The binder covers a stretch of β-strands and the adjoining loops on a bacterial VOC domain-containing protein. This surface mixes nonpolar side chains and prolines with charged residues and backbone groups available for hydrogen bonding. All structures and binding effects described here are computed rather than measured, and may be mistaken.

Target sequence: MNEPNSHRERNPHPDPLPEGRGITGPHPDPLPEGRGITGVIPMIAYEDGPAALDWLARVFGFRERARLTSPGDGHLTHGEMETGSGVIMLATPSPHYRGPRRHRDDCEQAARWSEVPYIVDGVLVYVDDVESHHERARAGGATILSPLEDDENGRKYRAEDLEGHRWMFIQRS

Starting binder, 74 residues: GRPRRWHFRPALLKLSTGESLFVAMFYADDDEGRLLKLEHRGRSYWVDPRTGRVYDANDPALRAEAERVARARQ

Predicted starting complex, target first:
Amino acid sequence: MNEPNSHRERNPHPDPLPEGRGITGPHPDPLPEGRGITGVIPMIAYEDGPAALDWLARVFGFRERARLTSPGDGHLTHGEMETGSGVIMLATPSPHYRGPRRHRDDCEQAARWSEVPYIVDGVLVYVDDVESHHERARAGGATILSPLEDDENGRKYRAEDLEGHRWMFIQRS
Amino acid sequence: GRPRRWHFRPALLKLSTGESLFVAMFYADDDEGRLLKLEHRGRSYWVDPRTGRVYDANDPALRAEAERVARARQ
């Protein structure tokens, strides 16, 4: 893991900017020390992509970045949201796609897998105030899978969204 | 009628703002005869799913060109 280089003098990028170099701030950020993963963007399928964008913004407080839709049937061909600590992508991948909740309703094996929380995949999101986030999600209609809990990693809770995708929200200690 | 086939196409879109936006598009066959609607950072664009070309919907000349492209495919 690289640490920030504190000796670097700030020089605004000349016009034109150098090619082949990434974005620079006062110090290029190192990889996060000890805990972080960077550069991973979950791509999540939804039956109703536009509804998911609106729901995730209202209920989880995510911020919409992009909404690309078909003028024919209105489906979400590509969507993006900022979670506060990362970025996710969304789309409806097929007219026949069934989300996790609907899949559990139609398939006994999927239902059994959903009874074991640690097997079901999920997206972990760091939040600044997990108590407020939890109340917002609960009041907005998210299914709360586990209540607010503390451990050595922070305070966290688990929820399902409008289509049954699973999320973990954690405020670092 | 014929079942709709859907495609997955990653693309790097060049926006009129100078920004490049990576998209992972899922679109249907009949979307190839149309322009997709993009909303990004408060601006509207039309996107050709076949080529990845982007038209700024707020620029009247580009909007007119996008409409001509769409009509040519009808």

Substitutions are always in the binder. Each variant is built on and compared with the incumbent, the best design up to that point.

## Variant 1: positions 26 and 37

F26N+K37M merits a look because it is predicted to impair binding. Binder residue 26 keeps its backbone hydrogen bonds to target His75 and Thr77, and residue 37 keeps its bond to target Thr69. Asn26 still meets target Ala91 and Pro93 and adds side-chain contact with Thr77. An amide may suit this nonpolar patch less than a phenyl ring, although neither substitution is isolated.

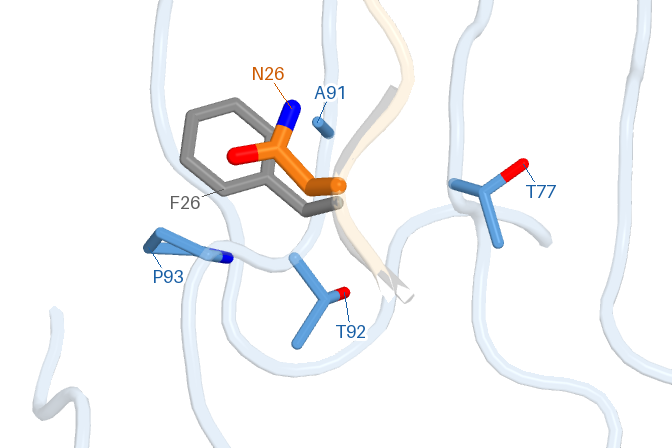
F26N beside target Thr77, Ala91, Thr92 and Pro93, with the old side chain gray, the new one orange and target residues blue. These views use one predicted model apiece and draw its polar contacts as dashes; a bond that most other predictions lack is treated as absent in the text.

## Variant 2: positions 35 and 38

The binder bearing L35P+L38D is predicted to fall far below the incumbent, and no reliable pose emerges. Binder Leu38 normally rests against target Leu68, where a carboxylate would probably be costly to bury. Loop residue Leu35 only grazes target Pro71, but proline could distort the approach to the binder's next strand.

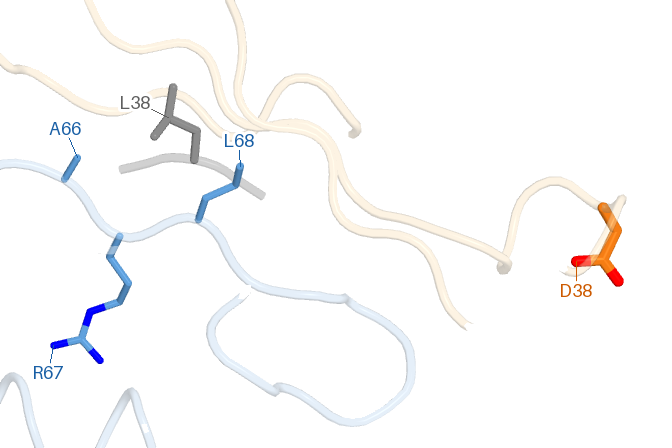
L38D, overlaid on the earlier pose, near target Ala66, Arg67 and Leu68.

## Variant 3: positions 36 and 40

Applied to the incumbent, L36S+H40E strongly disfavors predicted binding and leaves the pose undetermined. Binder Leu36 lies against target Leu68 and Thr77, and His40 hydrogen-bonds to the backbone of target Arg65. Serine offers little nonpolar surface and glutamate normally cannot donate a side-chain hydrogen bond, so either could be responsible.

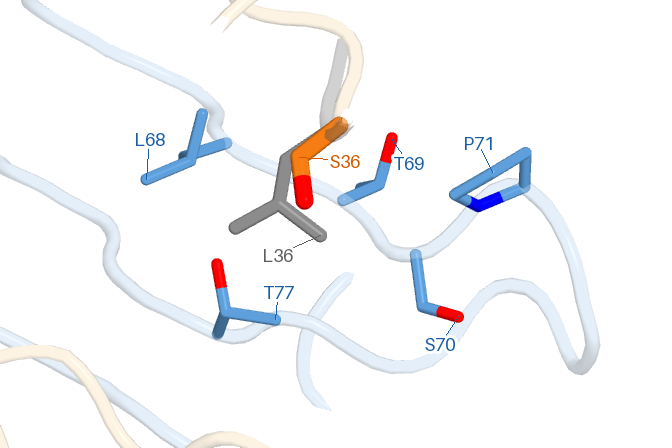
L36S, overlaid on the earlier pose, near target Leu68, Pro71 and Thr77.

## Variant 4: positions 25 and 36

M25K+L36Y is of interest because it leaves predicted binding about unchanged. Lys25 gives up the methionine's contact with target Leu68, while Tyr36 retains Leu68 and Thr77 and extends across target Thr69, Ser70 and Pro71. Elsewhere, contacts with target Met43 and Met89 and a hydrogen bond to His78 disappear, while binder Val23 reaches Leu68 and Arg41 pairs with the target backbone. Gains and losses may cancel.

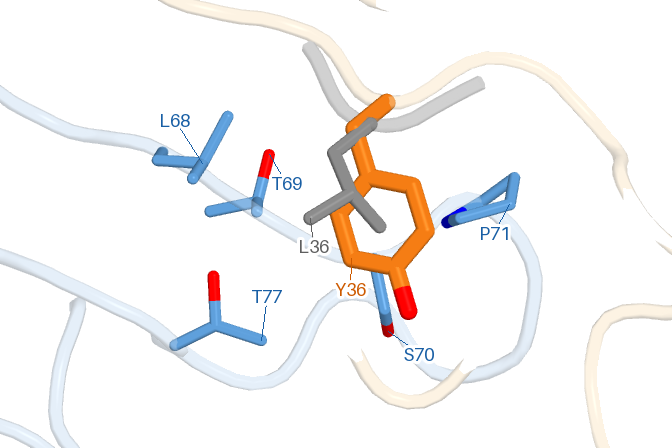
L36Y among target Leu68, Thr69, Ser70, Pro71 and Thr77.

## Variant 5: positions 6, 21, 24 and 25

The binder carrying W6T+L21N+A24T+M25N performs far worse than the incumbent in the prediction, with no dependable placement. Binder Trp6 ordinarily spans target His75 and the loop from Thr92 to Pro95, an area threonine is too small to cover. The contact of binder Met25 with target Leu68 and the backbone bond from Ala24 to target His78 are also at stake, whereas Leu21 is peripheral. Their contributions cannot be separated.

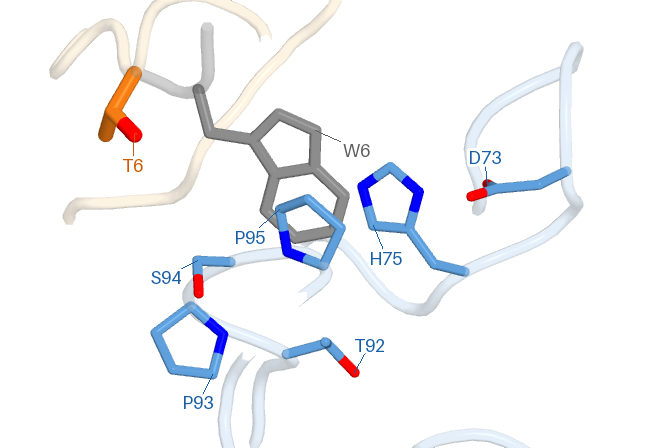
W6T near target His75 and the Thr92 to Pro95 loop.

## Variant 6: positions 36 and 41

Introduced into the incumbent, L36I+R41W disfavors modelled binding. Ile36 keeps target Leu68 but exchanges Thr77 for Thr69. Trp41 removes a like-charge pairing with target Arg65, bonds to its backbone and lies across target Arg63, Glu64, Arg65 and Glu82. Covering charged groups with an aromatic ring may bring little benefit, and binder Phe8, Phe22 and Val47 lose their nonpolar contacts.

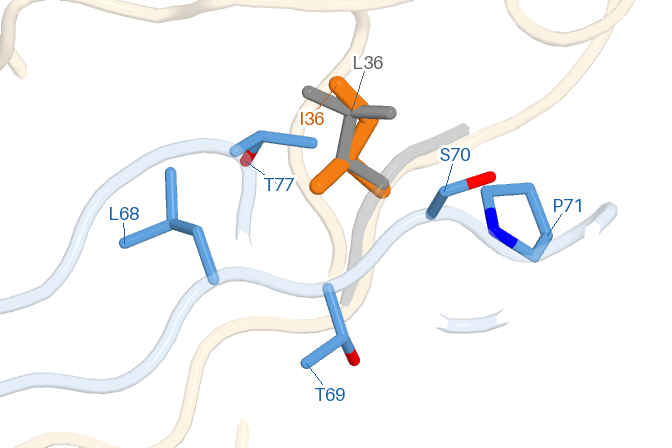
L36I beside target Leu68, Thr69 and Thr77.

## Variant 7: positions 24 and 39

A24D+E39Q deserves attention because it is expected to weaken binding. Asp24 loses the backbone hydrogen bond to target His78 and places a charge against target Met43, probably a poor match. Gln39 preserves the backbone pairing with target Arg67. Binder Phe8 and Phe22 also leave target Met43 and Met89, and His40 loses its bond to target Arg65.

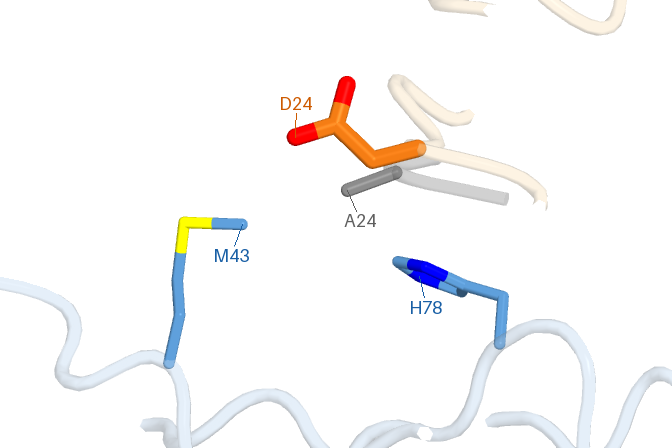
A24D beside target Met43 and His78.

## Variant 8: positions 26 and 36

The binder bearing F26Y+L36M is predicted to underperform the incumbent. Tyr26 keeps the backbone bonds and the contacts with target Ala91 and Pro93, and Met36 still meets target Leu68 and Thr77. These unchanged contacts do not explain the decline.

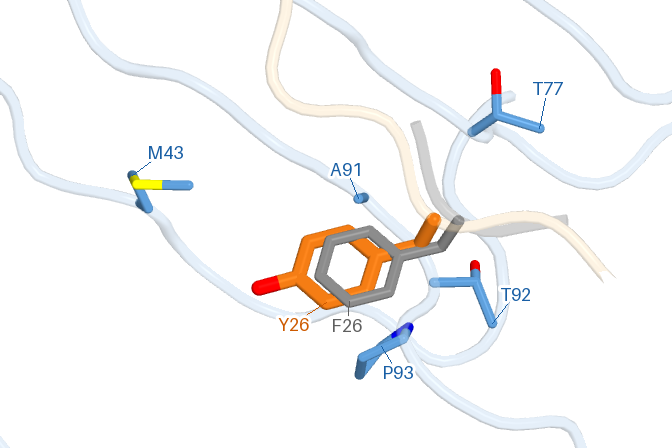
F26Y near target Met43, Thr77, Ala91 and Pro93.

## Variant 9: positions 6, 23, 37 and 47

Applied to the incumbent, W6Y+V23D+K37L+V47Y sharply reduces predicted binding, and the pose shifts. Of the tryptophan's partners, Tyr6 retains only target Pro93 and Ser94, while Asp23 nearly loses touch with target His78. Leu37 and Tyr47 preserve their predecessors' contacts, but binder Phe26 loses its bond to target His75. The smaller ring at 6 and the charge at 23 are both plausible causes.

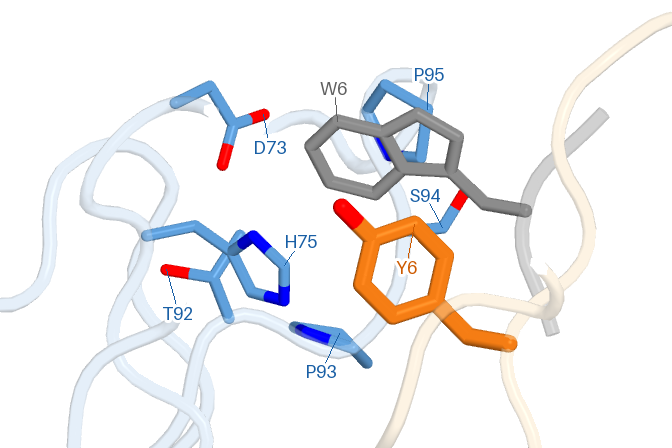
W6Y near target His75, Thr92, Pro93, Ser94 and Pro95.

## Variant 10: positions 23 and 47

V23N+V47I is notable because it greatly impairs computed binding. Asn23 still contacts target His78 and Ile47 still contacts target Leu68, yet the binder moves, separating its Phe8 from target Met43 and its Leu36 from Thr77. Both polar replacements of binder Val23 accompany a shifted pose, suggesting a preference for a nonpolar residue, though position 47 changes each time too.

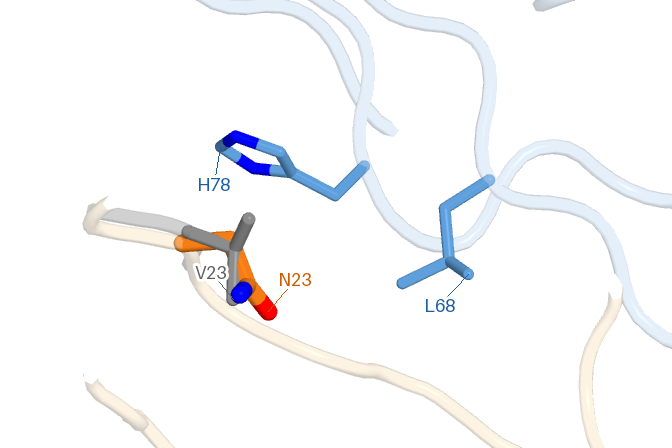
V23N beside target Leu68 and His78.

## Variant 11: positions 31 and 39

The binder with D31N+E39D trails the incumbent in predicted binding. In the binder's helix, Asn31 loses the hydrogen bond that aspartate makes to target Ser70, while Asp39 keeps the backbone pairing with target Arg67. Binder Trp6 and Arg34 also lose target Thr92 and Pro71, respectively. The missing bond may contribute, as may aspartate's low strand propensity.

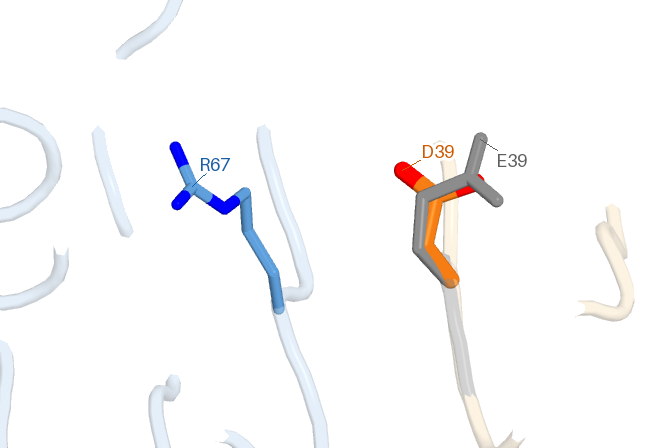
E39D beside target Arg67.

## Variant 12: positions 39 and 40

Added to the incumbent, E39R+H40Y favors predicted binding, and both substitutions are carried forward. Arg39 maintains the backbone pairing with target Arg67. Tyr40 exchanges the histidine's hydrogen bond for packing against target Arg65 and Ala66, and binder Arg41 gains a backbone bond to Arg65, although Phe8 leaves target Met43. The larger ring may help seat this end of the strand, but its effect is not isolated.

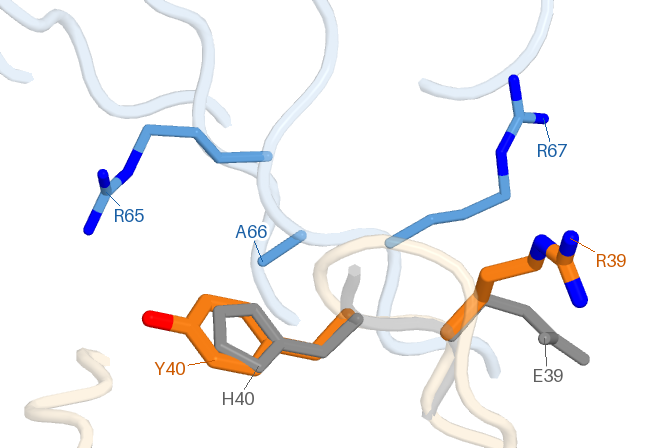
E39R and H40Y alongside target Arg65, Ala66 and Arg67.

## Variant 13: positions 37 and 41

K37L+R41E is worth examining because it does not appreciably move predicted binding, and the incumbent stands. Leu37 retains the backbone bond to target Thr69. Glu41 replaces a like-charge pairing with salt bridges to target Arg63 and Arg65, but sits near target Glu82. That repulsion, or the cost of desolvating the charges, may offset the bridges.

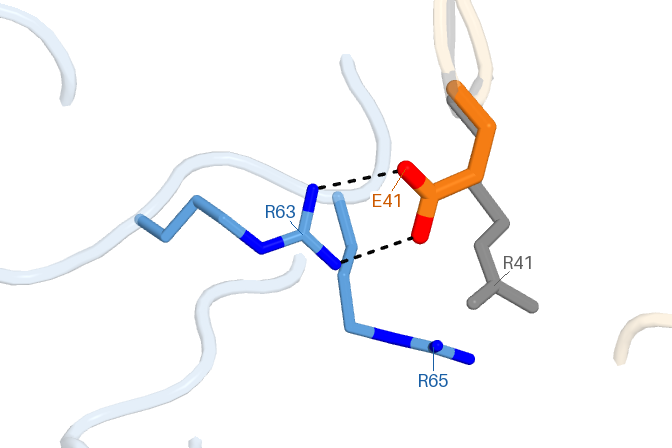
R41E beside target Arg63 and Arg65.

## Variant 14: positions 6, 25, 35 and 38

The binder bearing W6R+M25W+L35V+L38I is predicted to underperform the incumbent severely and cannot be placed with confidence. Arg6 substitutes a flexible, charged chain for the ring covering the target's Thr92 to Pro95 loop. Trp25 and Ile38 reshape side chains that meet target Leu68, while position 35 is marginal to the interface. Every replacement of binder Trp6 accompanies a large loss, though always with other substitutions.

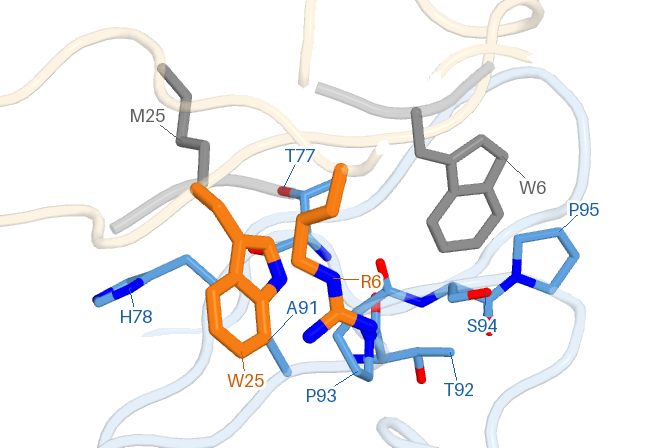
W6R and M25W, overlaid on the earlier pose, near target Thr77, His78 and Ala91 to Pro95.

## Variant 15: positions 24, 37, 41 and 52

Applied to the incumbent, A24M+K37L+R41E+G52T improves predicted binding, and all four substitutions are retained. Met24 keeps the backbone bond to target His78 and reaches target Met43, Met89, Leu90 and Ala91. Leu37 now touches target Pro71, Glu41 again bridges target Arg63 and Arg65, and binder Met25 gains a backbone bond to target Thr77.

Since K37L+R41E alone is neutral, the gain probably involves one of the other substitutions. Met24 is the likelier candidate, as it fills a nonpolar site where aspartate accompanies a loss. Thr52 has no stable target contact but could act through the binder's fold.

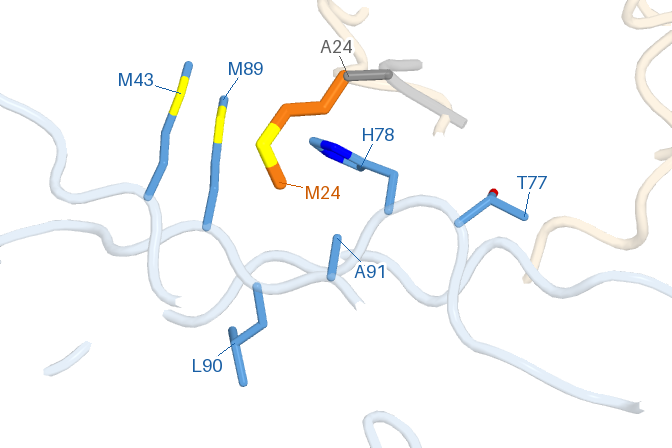
A24M among target Met43, His78, Met89, Leu90 and Ala91.

## Variant 16: positions 7 and 9

H7V+R9K is informative because it lowers predicted binding. Neither position contacts the target consistently, before or after. However, binder Trp6 loses target Thr92, Phe22 loses Met89, and Met25 loses its backbone bond to Thr77, which suggests an indirect effect.

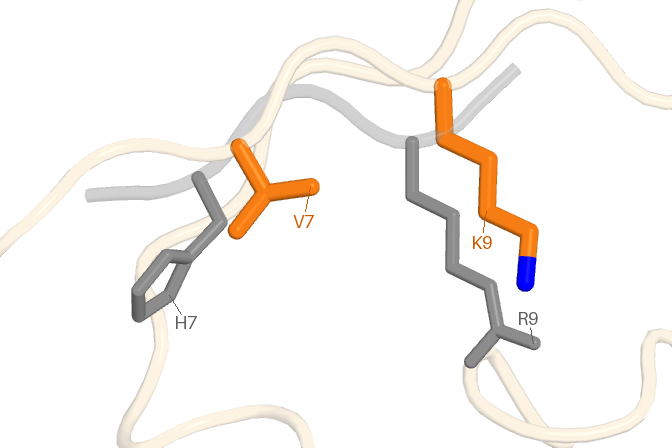
H7V and R9K, with no target residue close enough to be drawn.

## Variant 17: positions 26, 36, 38 and 40

The binder carrying F26M+L36R+L38I+Y40F falls far short of the incumbent in the prediction and yields no trustworthy pose. Met26 removes the ring against target Ala91 and Pro93, Arg36 and Ile38 alter the leucines beside target Leu68, and Phe40 drops a hydroxyl near target Arg65. A charge beside Leu68 is a plausible liability, but no single cause is established.

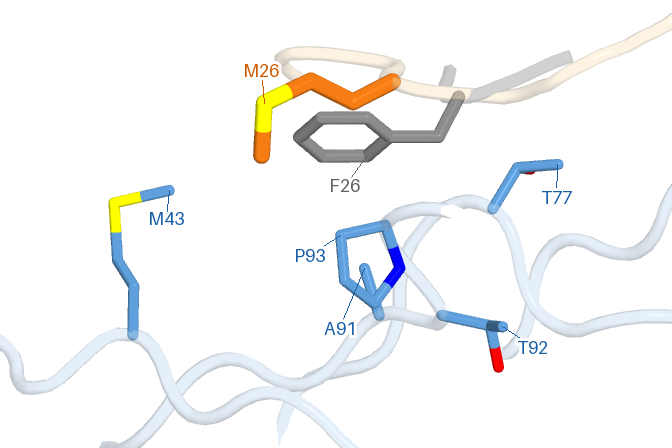
F26M near target Met43, Thr77, Ala91 and Pro93.

## Final design and interface requirements

The best design is variant 15, which carries A24M+K37L+E39R+H40Y+R41E+G52T. It is predicted to bind better than the starting binder, with a confidently modelled interface.

Final sequence: GRPRRWHFRPALLKLSTGESLFVMMFYADDDEGRLLLLRYEGRSYWVDPRTTRVYDANDPALRAEAERVARARQ

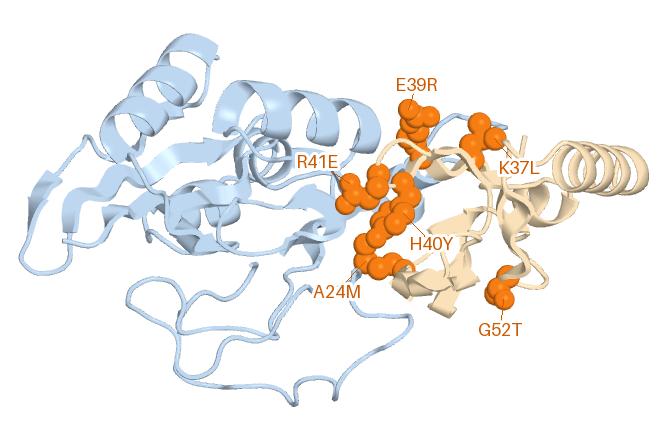
The final complex, with the target pale blue, the binder pale orange and side chains that differ from the start as orange spheres.

The predictions favor a binder that pairs its backbone with the target and surrounds those bonds with fitted nonpolar side chains. Binder residues 37, 39 and 41 bond to target Thr69, Arg67 and Arg65, and residues 24 to 26 to target His75, Thr77 and His78. Target Leu68 is enclosed by binder Val23, Met25, Leu36, Leu38 and Val47, with tyrosine tolerated at 36 in one combination.

Because every variant combines substitutions, individual preferences remain inferences. The models favor tryptophan at binder position 6 and phenylalanine at 26 around target Pro93, a long nonpolar chain at 24 toward target Met43 and Met89, tyrosine at 40 against target Arg65 and Ala66, and aspartate at 31 for target Ser70. Glutamate at 41 is accommodated, but its salt bridges show no clear benefit. The predictions argue against replacing Trp6 or Phe26, against charged or small polar residues at 23, 24, 36 and 38, and against assuming that conservative or noncontacting substitutions are harmless.